Interviewer: What is the target?

Designer: It is bS20, a protein of the small ribosomal subunit, from an unclassified Candidatus Stahlbacteria organism. The binder is an antibody Fv.

Interviewer: The target sequence is: MAHSHSVKKRIRQDRVKKIRNRRYKRHIKKEISTALSAAPDEKVTASSKAYSIIDRAAKRGVIHKNTAARKKSRLAKKTAV

The starting antibody is: VH: QVQLQQSGAELVKPGASVKLSCKASGYTFTNSLMYWVKQRPGQGLEWIGEIFPDINGTNFNEKFKSKATLTVDKSSSTAYMQLSSLTSEDSAVYYCTRIGLHTYWGQGTLVTVSA VL: DIQMTQSPASLSVSVGETVTITCRASENIYKQLAWYQQKQGKSPQLLVYAASNLADGVPSRFSGSGSGTQYSLKINSLQSEDFGSYYCQHILSSPSTFGGGTKLEIK

Folding the sequences together gives this model.
């Protein structure tokens, strides 16, 4: 029953990745929202954290690199004014 | 008032490891990134990497990915950088920094690698 | 990685002169750029954030400008305390690279 154990292992690994990806996407949304609503004196700090989380998510395959670039450019335009 | 207090100077032998600390106060430690920066004597600034204290997430400059390990202790609001397999190229001042309206830099830790 | 090209590498200037230092990013950084001053033996200090906003306590003779890939720091009517090294840094992506620096010397 070696293939039965391999299937069970794959199912567990897929579930773990799905939970991880949801946590990253939720964290990205939280940090973008925080940066948009931050007071002027904390806006740079909040933006830099959002950029870094977006980049890590892209490196880990949670979002595509093009999606990451778009999220960062939109945030930068909204916080630069 | 935000302060980043770094550990004292290190004199170490080639091949050894060293662990540098950066204690943060005056802000919510888990809300901000901590950056680490290298400056060799008479040289410019090099970005080493960053850590998100709230989830222990890290991003590195590829040059330093195998050299540096970043950790935090949330209970003491302290960030750590361990440098491994030290060579003379690692002799530098190392800074921790928090980016913001008032970007705060630690005072720097001098690491000297000498036989 | 976004590369930051800073120029000039050094300047020798007199008190009272006006200085311009430039940074070029290898791609659009959407004004996510900081300028730092570092005096010898000291930690860097923030001068400008988000390309054009002066940090608290920075004299108005400093100004930052630029967008896209081209950014500048201008120092009007240079004072003796302004000599030292200057660095740009982008904060859009990891790694958040620095420019190579500009050493501003008195002459």
């Amino acid at each position: 029953m070696a293939h039965s154990h391999s299937v069970k292992k794959r199912i567990r690994q897929d579930r773990v990745k799905k939970i991880r990806n949801r946590r990253y996407k939720r964290h990205i949304k939280k940090e973008i929202s925080t940066a948009l609503s931050a007071a002027p004196d904390e806006k740079v700090t909040a933006s830099s954290k959002a950029y870094s989380i977006i980049d890590r998510a892209a490196k880990r395959g949670v979002i595509h690199k093009n999606t990451a670039a778009r999220k960062k450019s939109r945030l930068a335009k909204k916080t630069a004014v | 008032q935000v302060q980043l207090q770094q550990s004292g100077a290190e004199l170490v032998k080639p091949g050894a490891s060293v662990k540098l600390s950066c204690k943060a106060s005056g802000y919510t430690f888990t809300n901000s990134l901590m950056y680490w920066v290298k400056q060799r004597p008479g040289q410019g600034l090099e970005w080493i990497g960053e850590i998100f204290p709230d989830i222990n997430g890290t991003n590195f400059n590829e040059k330093f990915k195998s050299k540096a390990t970043l950790t935090v202790d949330k209970s003491s609001s302290t960030a750590y950088m361990q440098l491994s397999s030290l060579t003379s190229e690692d002799s530098a001042v190392y800074y921790c920094t928090r980016i913001g309206l008032h970007t705060y830099w630690g005072q720097g830790t001098l690491v000297t690698v000498s036989a | 990685d976004i590369q930051m090209t800073q120029s000039p590498a050094s300047l020798s200037v007199s008190v009272g002169e006006t200085v311009t230092i430039t940074c070029r990013a290898s791609e659009n950084i959407y004004k996510q750029l900081a300028w730092y001053q570092q005096k010898q033996g000291k930690s860097p200090q923030l001068l400008v954030y988000a390309a054009s906003n002066l940090a608290d306590g920075v004299p108005s003779r400093f100004s930052g400008s630029g967008s896209g890939t081209q950014y500048s720091l201008k120092i009007n009517s240079l004072q003796s305390e302004d000599f030292g090294s200057y660095y740009c840094q982008h904060i859009l992506s990891s790694p958040s690279t620095f420019g190579g620096g500009t050493k501003l010397e008195i002459k």

Where is the site?

Designer: On a mostly helical surface that includes target H27, the stretch from D41 to K59, and K72 to A76. Numbering runs sequentially along each chain, with no antibody scheme. Every structure and binding effect here is a computer prediction, not a measurement.

Interviewer: The first mutant is heavy-chain I99L, in CDR-H3. What does the isoleucine do, and does leucine differ?

Designer: Its backbone hydrogen-bonds to target T45. The mutant is predicted to bind about as well as the start, which remains the best design so far. Leucine keeps that bond and adds a contact with target S48, apparently of little value.

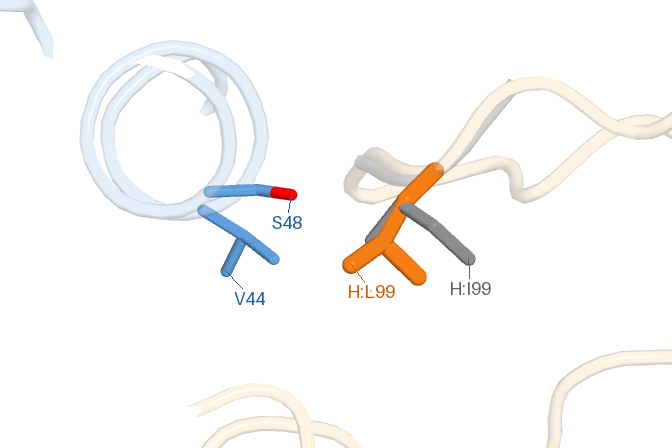
Heavy-chain I99L beside target V44 and S48, with the old side chain gray, the new one orange and target residues blue. In every panel, a dashed line is a polar contact in that particular model; some don't hold up in repeat predictions, and the text doesn't count them.

Interviewer: What about heavy-chain T58V, in CDR-H2?

Designer: T58 makes a backbone hydrogen bond to target R56. Predicted binding is essentially unchanged, so threonine stays. Valine preserves the bond, which needs no side-chain hydroxyl, and heavy-chain N59 gains a hydrogen bond to target S52.

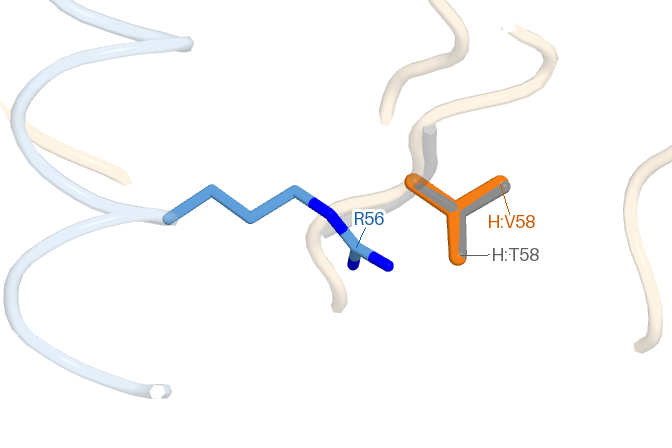
Heavy-chain T58V with target R56.

Interviewer: And light-chain L92N, in CDR-L3?

Designer: L92 rests against target Y51. With asparagine, the antibody is predicted to bind far worse, and no reliable binding arrangement emerges. A small polar amide is probably a poor substitute for a hydrocarbon chain against that aromatic ring.

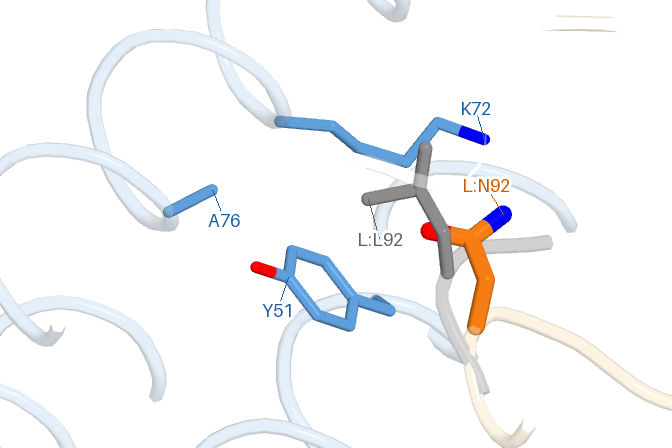
Light-chain L92N with target Y51, K72 and A76.

Interviewer: How do heavy-chain G57L, I99F and H102R fare together?

Designer: G57 only grazes target R56, I99 has its bond to target T45, and H102 has no lasting contact. This mutant is predicted to bind worse. L57 reaches target I53 and R56, F99 adds target V44 and S48, and R102 finds no steady partner. Meanwhile heavy-chain L33 loses target S48 and S52, and heavy-chain F52 trades target I53 for K49. The added bulk may disturb existing packing.

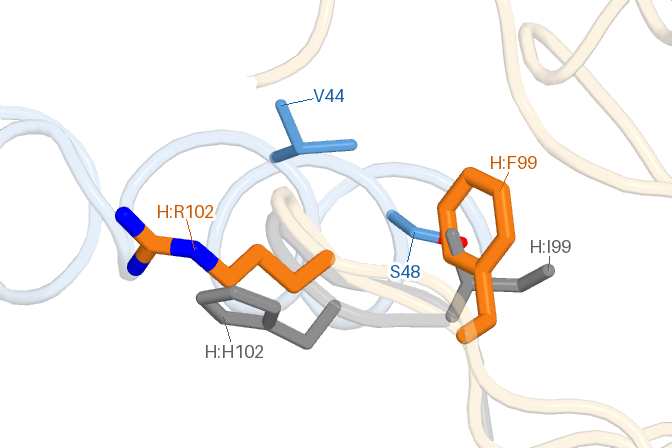
Heavy-chain I99F and H102R, with target V44 and S48.

Interviewer: What about just heavy-chain G57L and I99F?

Designer: They replace the same glycine near target R56 and isoleucine at T45. The pair is also predicted to bind worse than the start, with the same contacts gained and lost. So H102R isn't needed for the decline, though the other two substitutions can't be separated here.

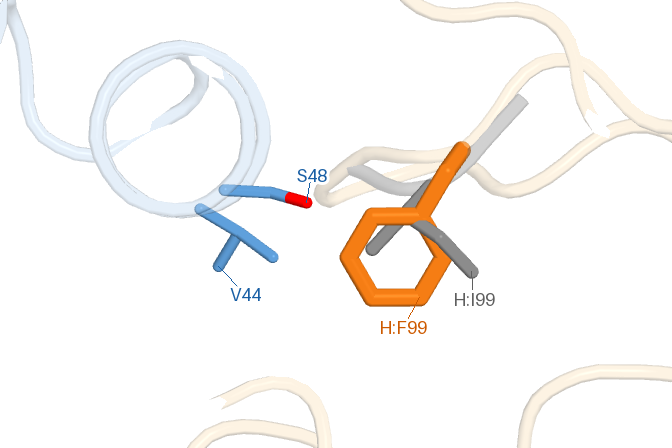
Heavy-chain I99F near target V44 and S48.

Interviewer: Now heavy-chain I99F and L101A, with light-chain Y30L.

Designer: Beforehand, I99 bonds to target T45, L101 touches D41, and Y30 in CDR-L1 lies across S73, A76 and K77. The combination is predicted to bind better and becomes the best design so far. F99 keeps the bond and adds target V44, A101 still touches D41, and L30 retains S73 and A76. Heavy-chain L33 loses target S48, and light-chain Q32 loses A76. Trimming two side chains while enlarging another may improve the fit, but none can be credited alone.

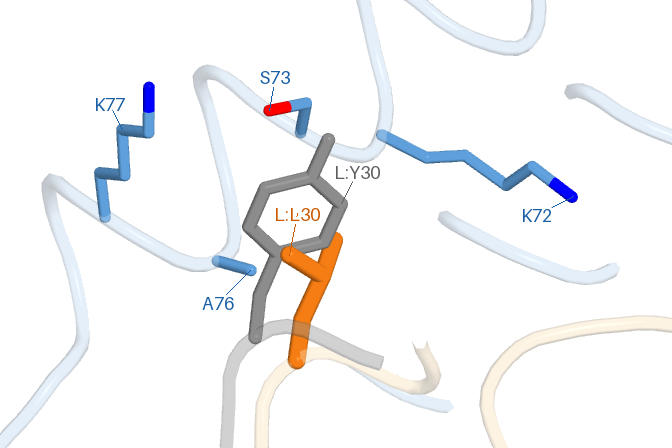
Light-chain Y30L with target K72, S73, A76 and K77.

Interviewer: From that design, what does light-chain Q32F do?

Designer: Q32 both lies against target Y51 and hydrogen-bonds to it. The mutant is predicted to bind much worse, and the model can't place it with confidence. Phenylalanine is bulkier and has no polar group for that bond, and either could explain the loss.

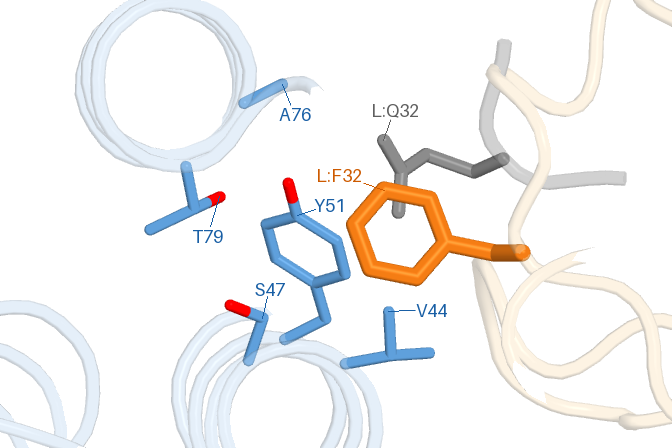
Light-chain Q32F among target V44, S47, Y51, A76 and T79.

Interviewer: Take heavy-chain I55M, N59D and F99H.

Designer: I55 touches target H27, N59 contacts R56 and bonds to the S52 backbone, and F99 meets V44 and T45. Together they are predicted to bind worse. M55 extends to target Y24 and I53, D59 swaps the old contacts for a salt bridge with K59, and H99 moves from V44 to S48. Hydrogen bonds from heavy-chain Y35 to target S48 and light-chain S93 to target K72 disappear. The gains seemingly don't cover the losses.

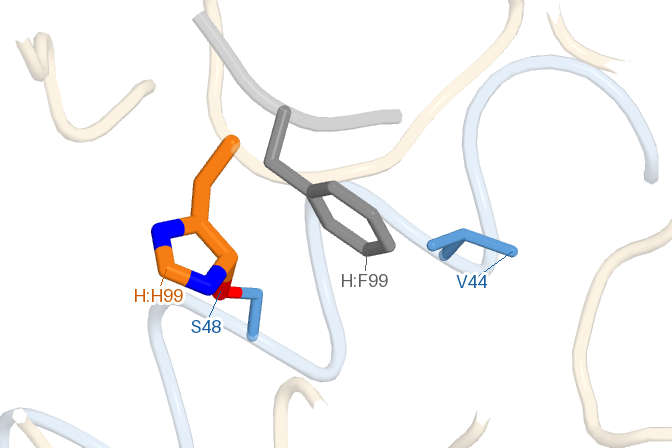
Heavy-chain F99H with target V44 and S48.

Interviewer: And heavy-chain N56D?

Designer: N56 has no stable contact with the target. The mutant is predicted to bind much the same, and isn't kept. Aspartate has no partner either, so its charge probably gains little, even on this lysine- and arginine-rich target.

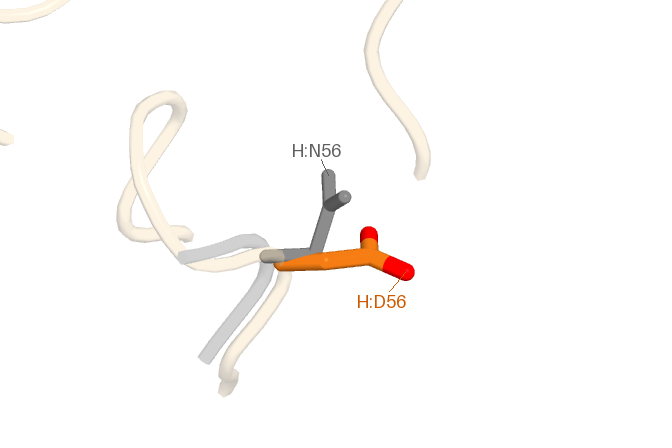
Heavy-chain N56D, with no target residue near enough to draw.

Interviewer: What happens with heavy-chain I55Y plus light-chain S93V?

Designer: I55 sits against target H27, and S93 hydrogen-bonds to target K72. This pair is predicted to bind far worse, leaving no trustworthy model of the complex. Valine lacks serine's hydroxyl, and tyrosine may be too large beside H27. Either could be responsible.

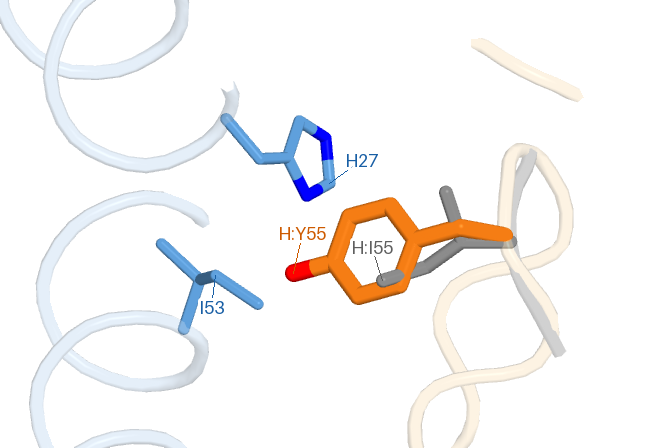
Heavy-chain I55Y laid onto the earlier design's pose, with target H27 and I53.

Interviewer: And light-chain S93R alone?

Designer: It replaces that same serine bonded to target K72, and is predicted to bind far worse. Arginine puts a positive charge close to the lysine's, so a hydrogen bond likely gives way to repulsion.

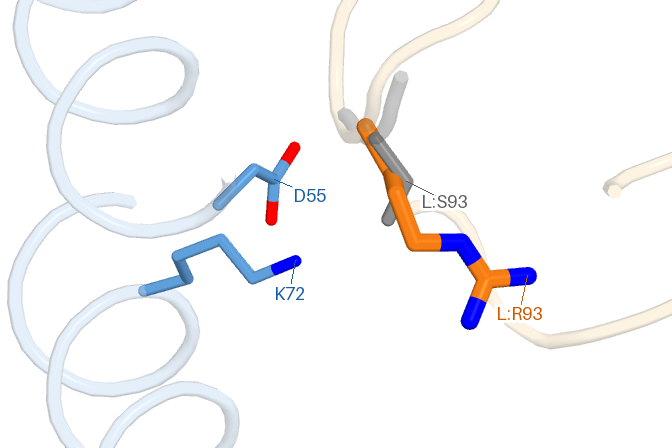
Light-chain S93R with target D55 and K72.

Interviewer: Next is heavy-chain F52V, in CDR-H2.

Designer: The phenylalanine covers target S52, I53 and R56. The valine mutant is predicted to bind better, making it the best design so far. V52 contacts target K49 and I53. Heavy-chain N59 gains a hydrogen bond to target S52 and light-chain Q32 regains A76, while heavy-chain L33 loses target S52 and heavy-chain Y35 loses its bond to S48. A compact side chain may let the loop settle more comfortably against the helix.

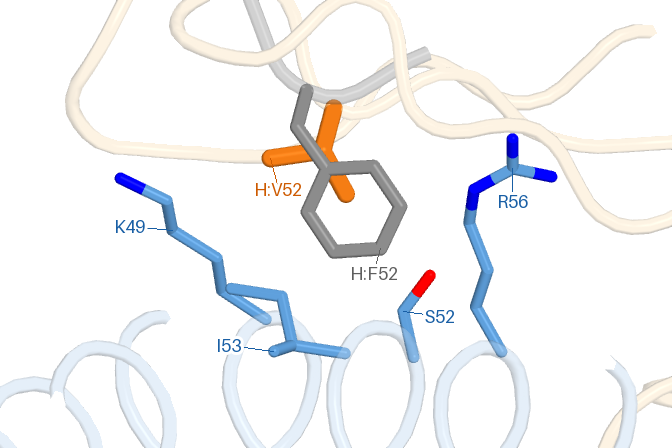
Heavy-chain F52V with target K49, S52, I53 and R56.

Interviewer: From there, what about heavy-chain V52L and R98Q with light-chain A50F?

Designer: V52 meets target K49 and I53, R98 forms a salt bridge with E42, and A50 just brushes V81. The mutant is predicted to bind far worse, and it docks differently. L52 now touches target Y24, Q98 has no steady contact, and F50 lies against R12, R15, V16 and I19. Losing the salt bridge while adding bulk may undermine the original arrangement, though the effects are entangled.

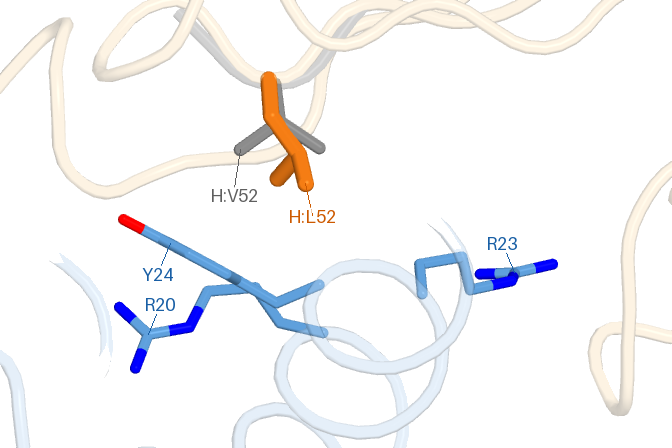
Heavy-chain V52L, with the old binder laid onto the new pose, near target R20, R23 and Y24.

Interviewer: How about heavy-chain L33I and V52W?

Designer: L33, in CDR-H1, touches target K49, and V52 touches K49 and I53. The pair is predicted to bind much worse. I33 keeps K49, while W52 contacts target S52, I53 and R56 and hydrogen-bonds to S52. Light-chain I91 gains target Y51, and light-chain Q32 loses A76. The contacts don't explain such a drop, although crowding by tryptophan would fit valine's advantage over phenylalanine.

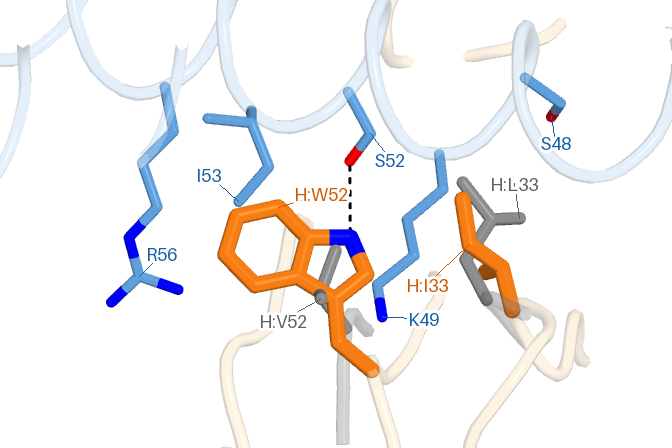
Heavy-chain V52W and L33I with target S48, K49, S52, I53 and R56.

Interviewer: And heavy-chain L33F by itself?

Designer: The leucine's partner is target K49. Phenylalanine is predicted to bind worse, despite keeping K49 and adding target S48. The contacts offer no clear cause, but the ring may fit this space less well.

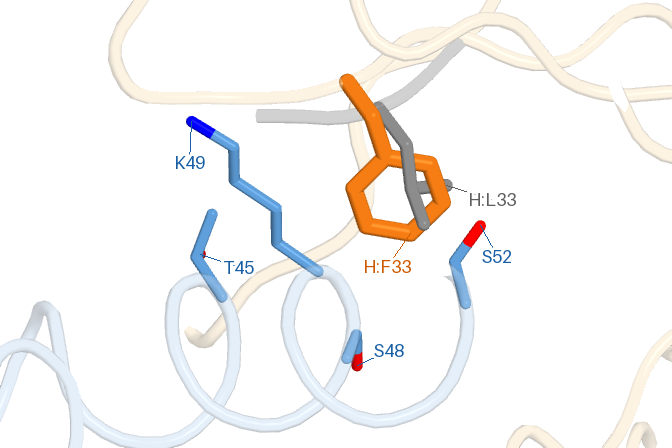
Heavy-chain L33F with target T45, S48, K49 and S52.

Interviewer: Consider heavy-chain G100M with light-chain N53L and L92Y.

Designer: G100 skims target V44 and T45, N53 hardly reaches V81, and L92 rests on Y51. This mutant is predicted to bind far worse. M100 now presses on target T45, L53 on V81, and heavy-chain L33 on S48, but Y92 leaves Y51 for K72. Losing the Y51 contact is one plausible cause, and crowding where the glycine was is another.

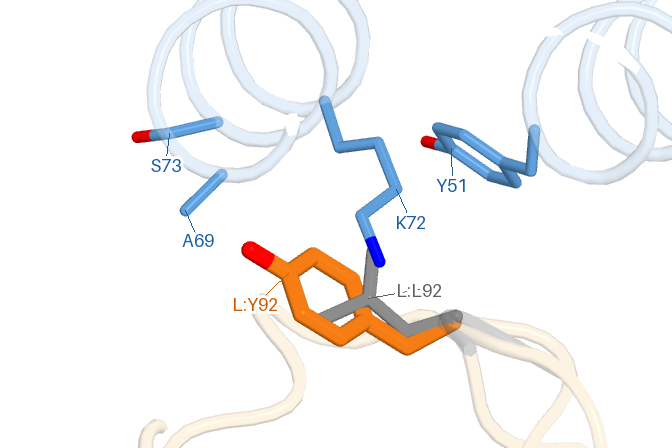
Light-chain L92Y with target Y51, A69, K72 and S73.

Interviewer: What do heavy-chain I55T and G100A give?

Designer: I55 contacts target H27, and G100 lightly touches V44 and T45. Again the antibody is predicted to bind far worse. T55 keeps H27, A100 only grazes T45, and heavy-chain L33 gains target S48, but light-chain S93 loses its bond to K72. The heavy chain may need glycine's flexibility at 100 or a more hydrophobic residue at 55; neither substitution is isolated.

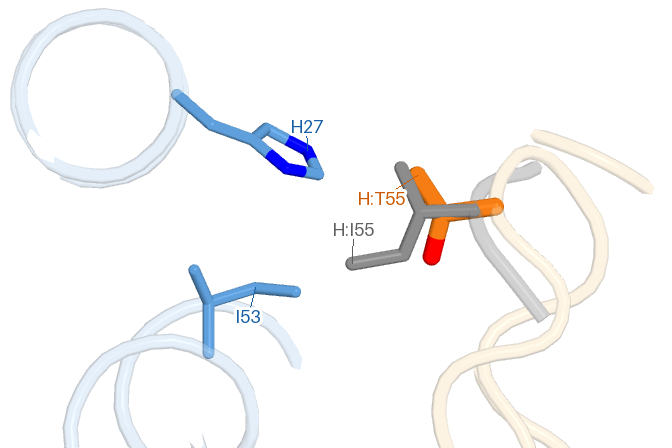
Heavy-chain I55T with target H27 and I53.

Interviewer: And heavy-chain G57L with light-chain L92I?

Designer: G57 scarcely meets target R56, and L92 lies against Y51. The pair is predicted to bind better and becomes the best design so far. L57 contacts target Y24, I53 and R56, while I92 keeps Y51 and adds a backbone hydrogen bond to K72. Heavy-chain L33 gains target S48, heavy-chain I55 gains I53, and light-chain I91 gains Y51, though heavy-chain T58 loses its bond to R56. G57L appeared in poorer mutants while heavy-chain F52 was present, so valine may leave it room, but L92I could also account for the gain.

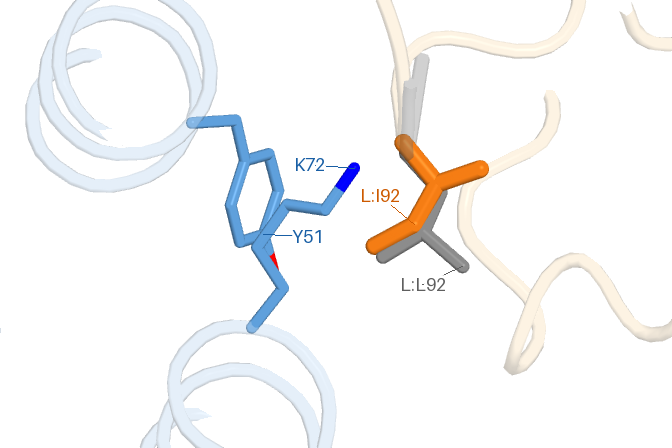
Light-chain L92I with target Y51 and K72.

Interviewer: Which design comes out best overall?

Designer: That one, which is predicted to bind far better than the start, with a confidently modelled interface. It carries heavy-chain F52V, G57L, I99F and L101A, and light-chain Y30L and L92I.

Its sequence is: VH: QVQLQQSGAELVKPGASVKLSCKASGYTFTNSLMYWVKQRPGQGLEWIGEIVPDINLTNFNEKFKSKATLTVDKSSSTAYMQLSSLTSEDSAVYYCTRFGAHTYWGQGTLVTVSA VL: DIQMTQSPASLSVSVGETVTITCRASENILKQLAWYQQKQGKSPQLLVYAASNLADGVPSRFSGSGSGTQYSLKINSLQSEDFGSYYCQHIISSPSTFGGGTKLEIK

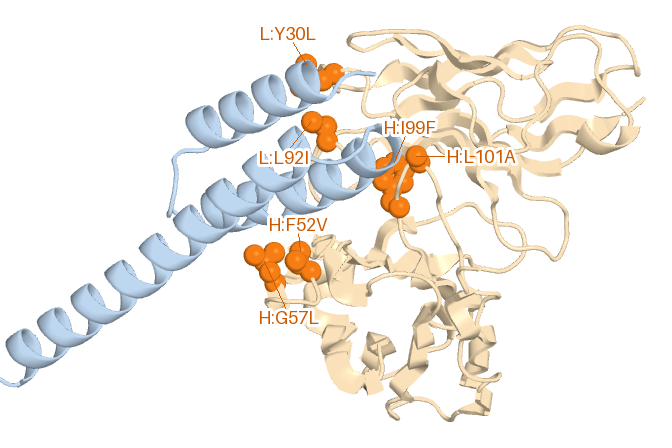
The final complex, with the target pale blue, the binder pale orange and side chains that differ from the start as orange spheres.

Interviewer: So what does this target want from a binder?

Designer: The predictions favor well-fitted hydrophobic side chains among specific polar contacts. Around target K49 and I53, that means heavy-chain leucine at 33 and a compact valine at 52, with I55 and L57 extending to target H27, Y24 and R56. Heavy-chain F99 covers target V44, and its backbone bonds to T45. Target Y51 suits an aliphatic residue at light-chain 92 and a hydrogen-bonding glutamine at light-chain 32, while target K72 suits light-chain S93.

The best design also keeps salt bridges from heavy-chain D54 to target K49 and heavy-chain R98 to target E42, though neither is probed alone. The predictions disfavor a positive charge beside target K72, asparagine at light-chain 92, and aromatic rings at light-chain 32 or heavy-chain 33 and 52. Replacing heavy-chain G100 or I55 also looks risky, although that evidence comes only from combined substitutions.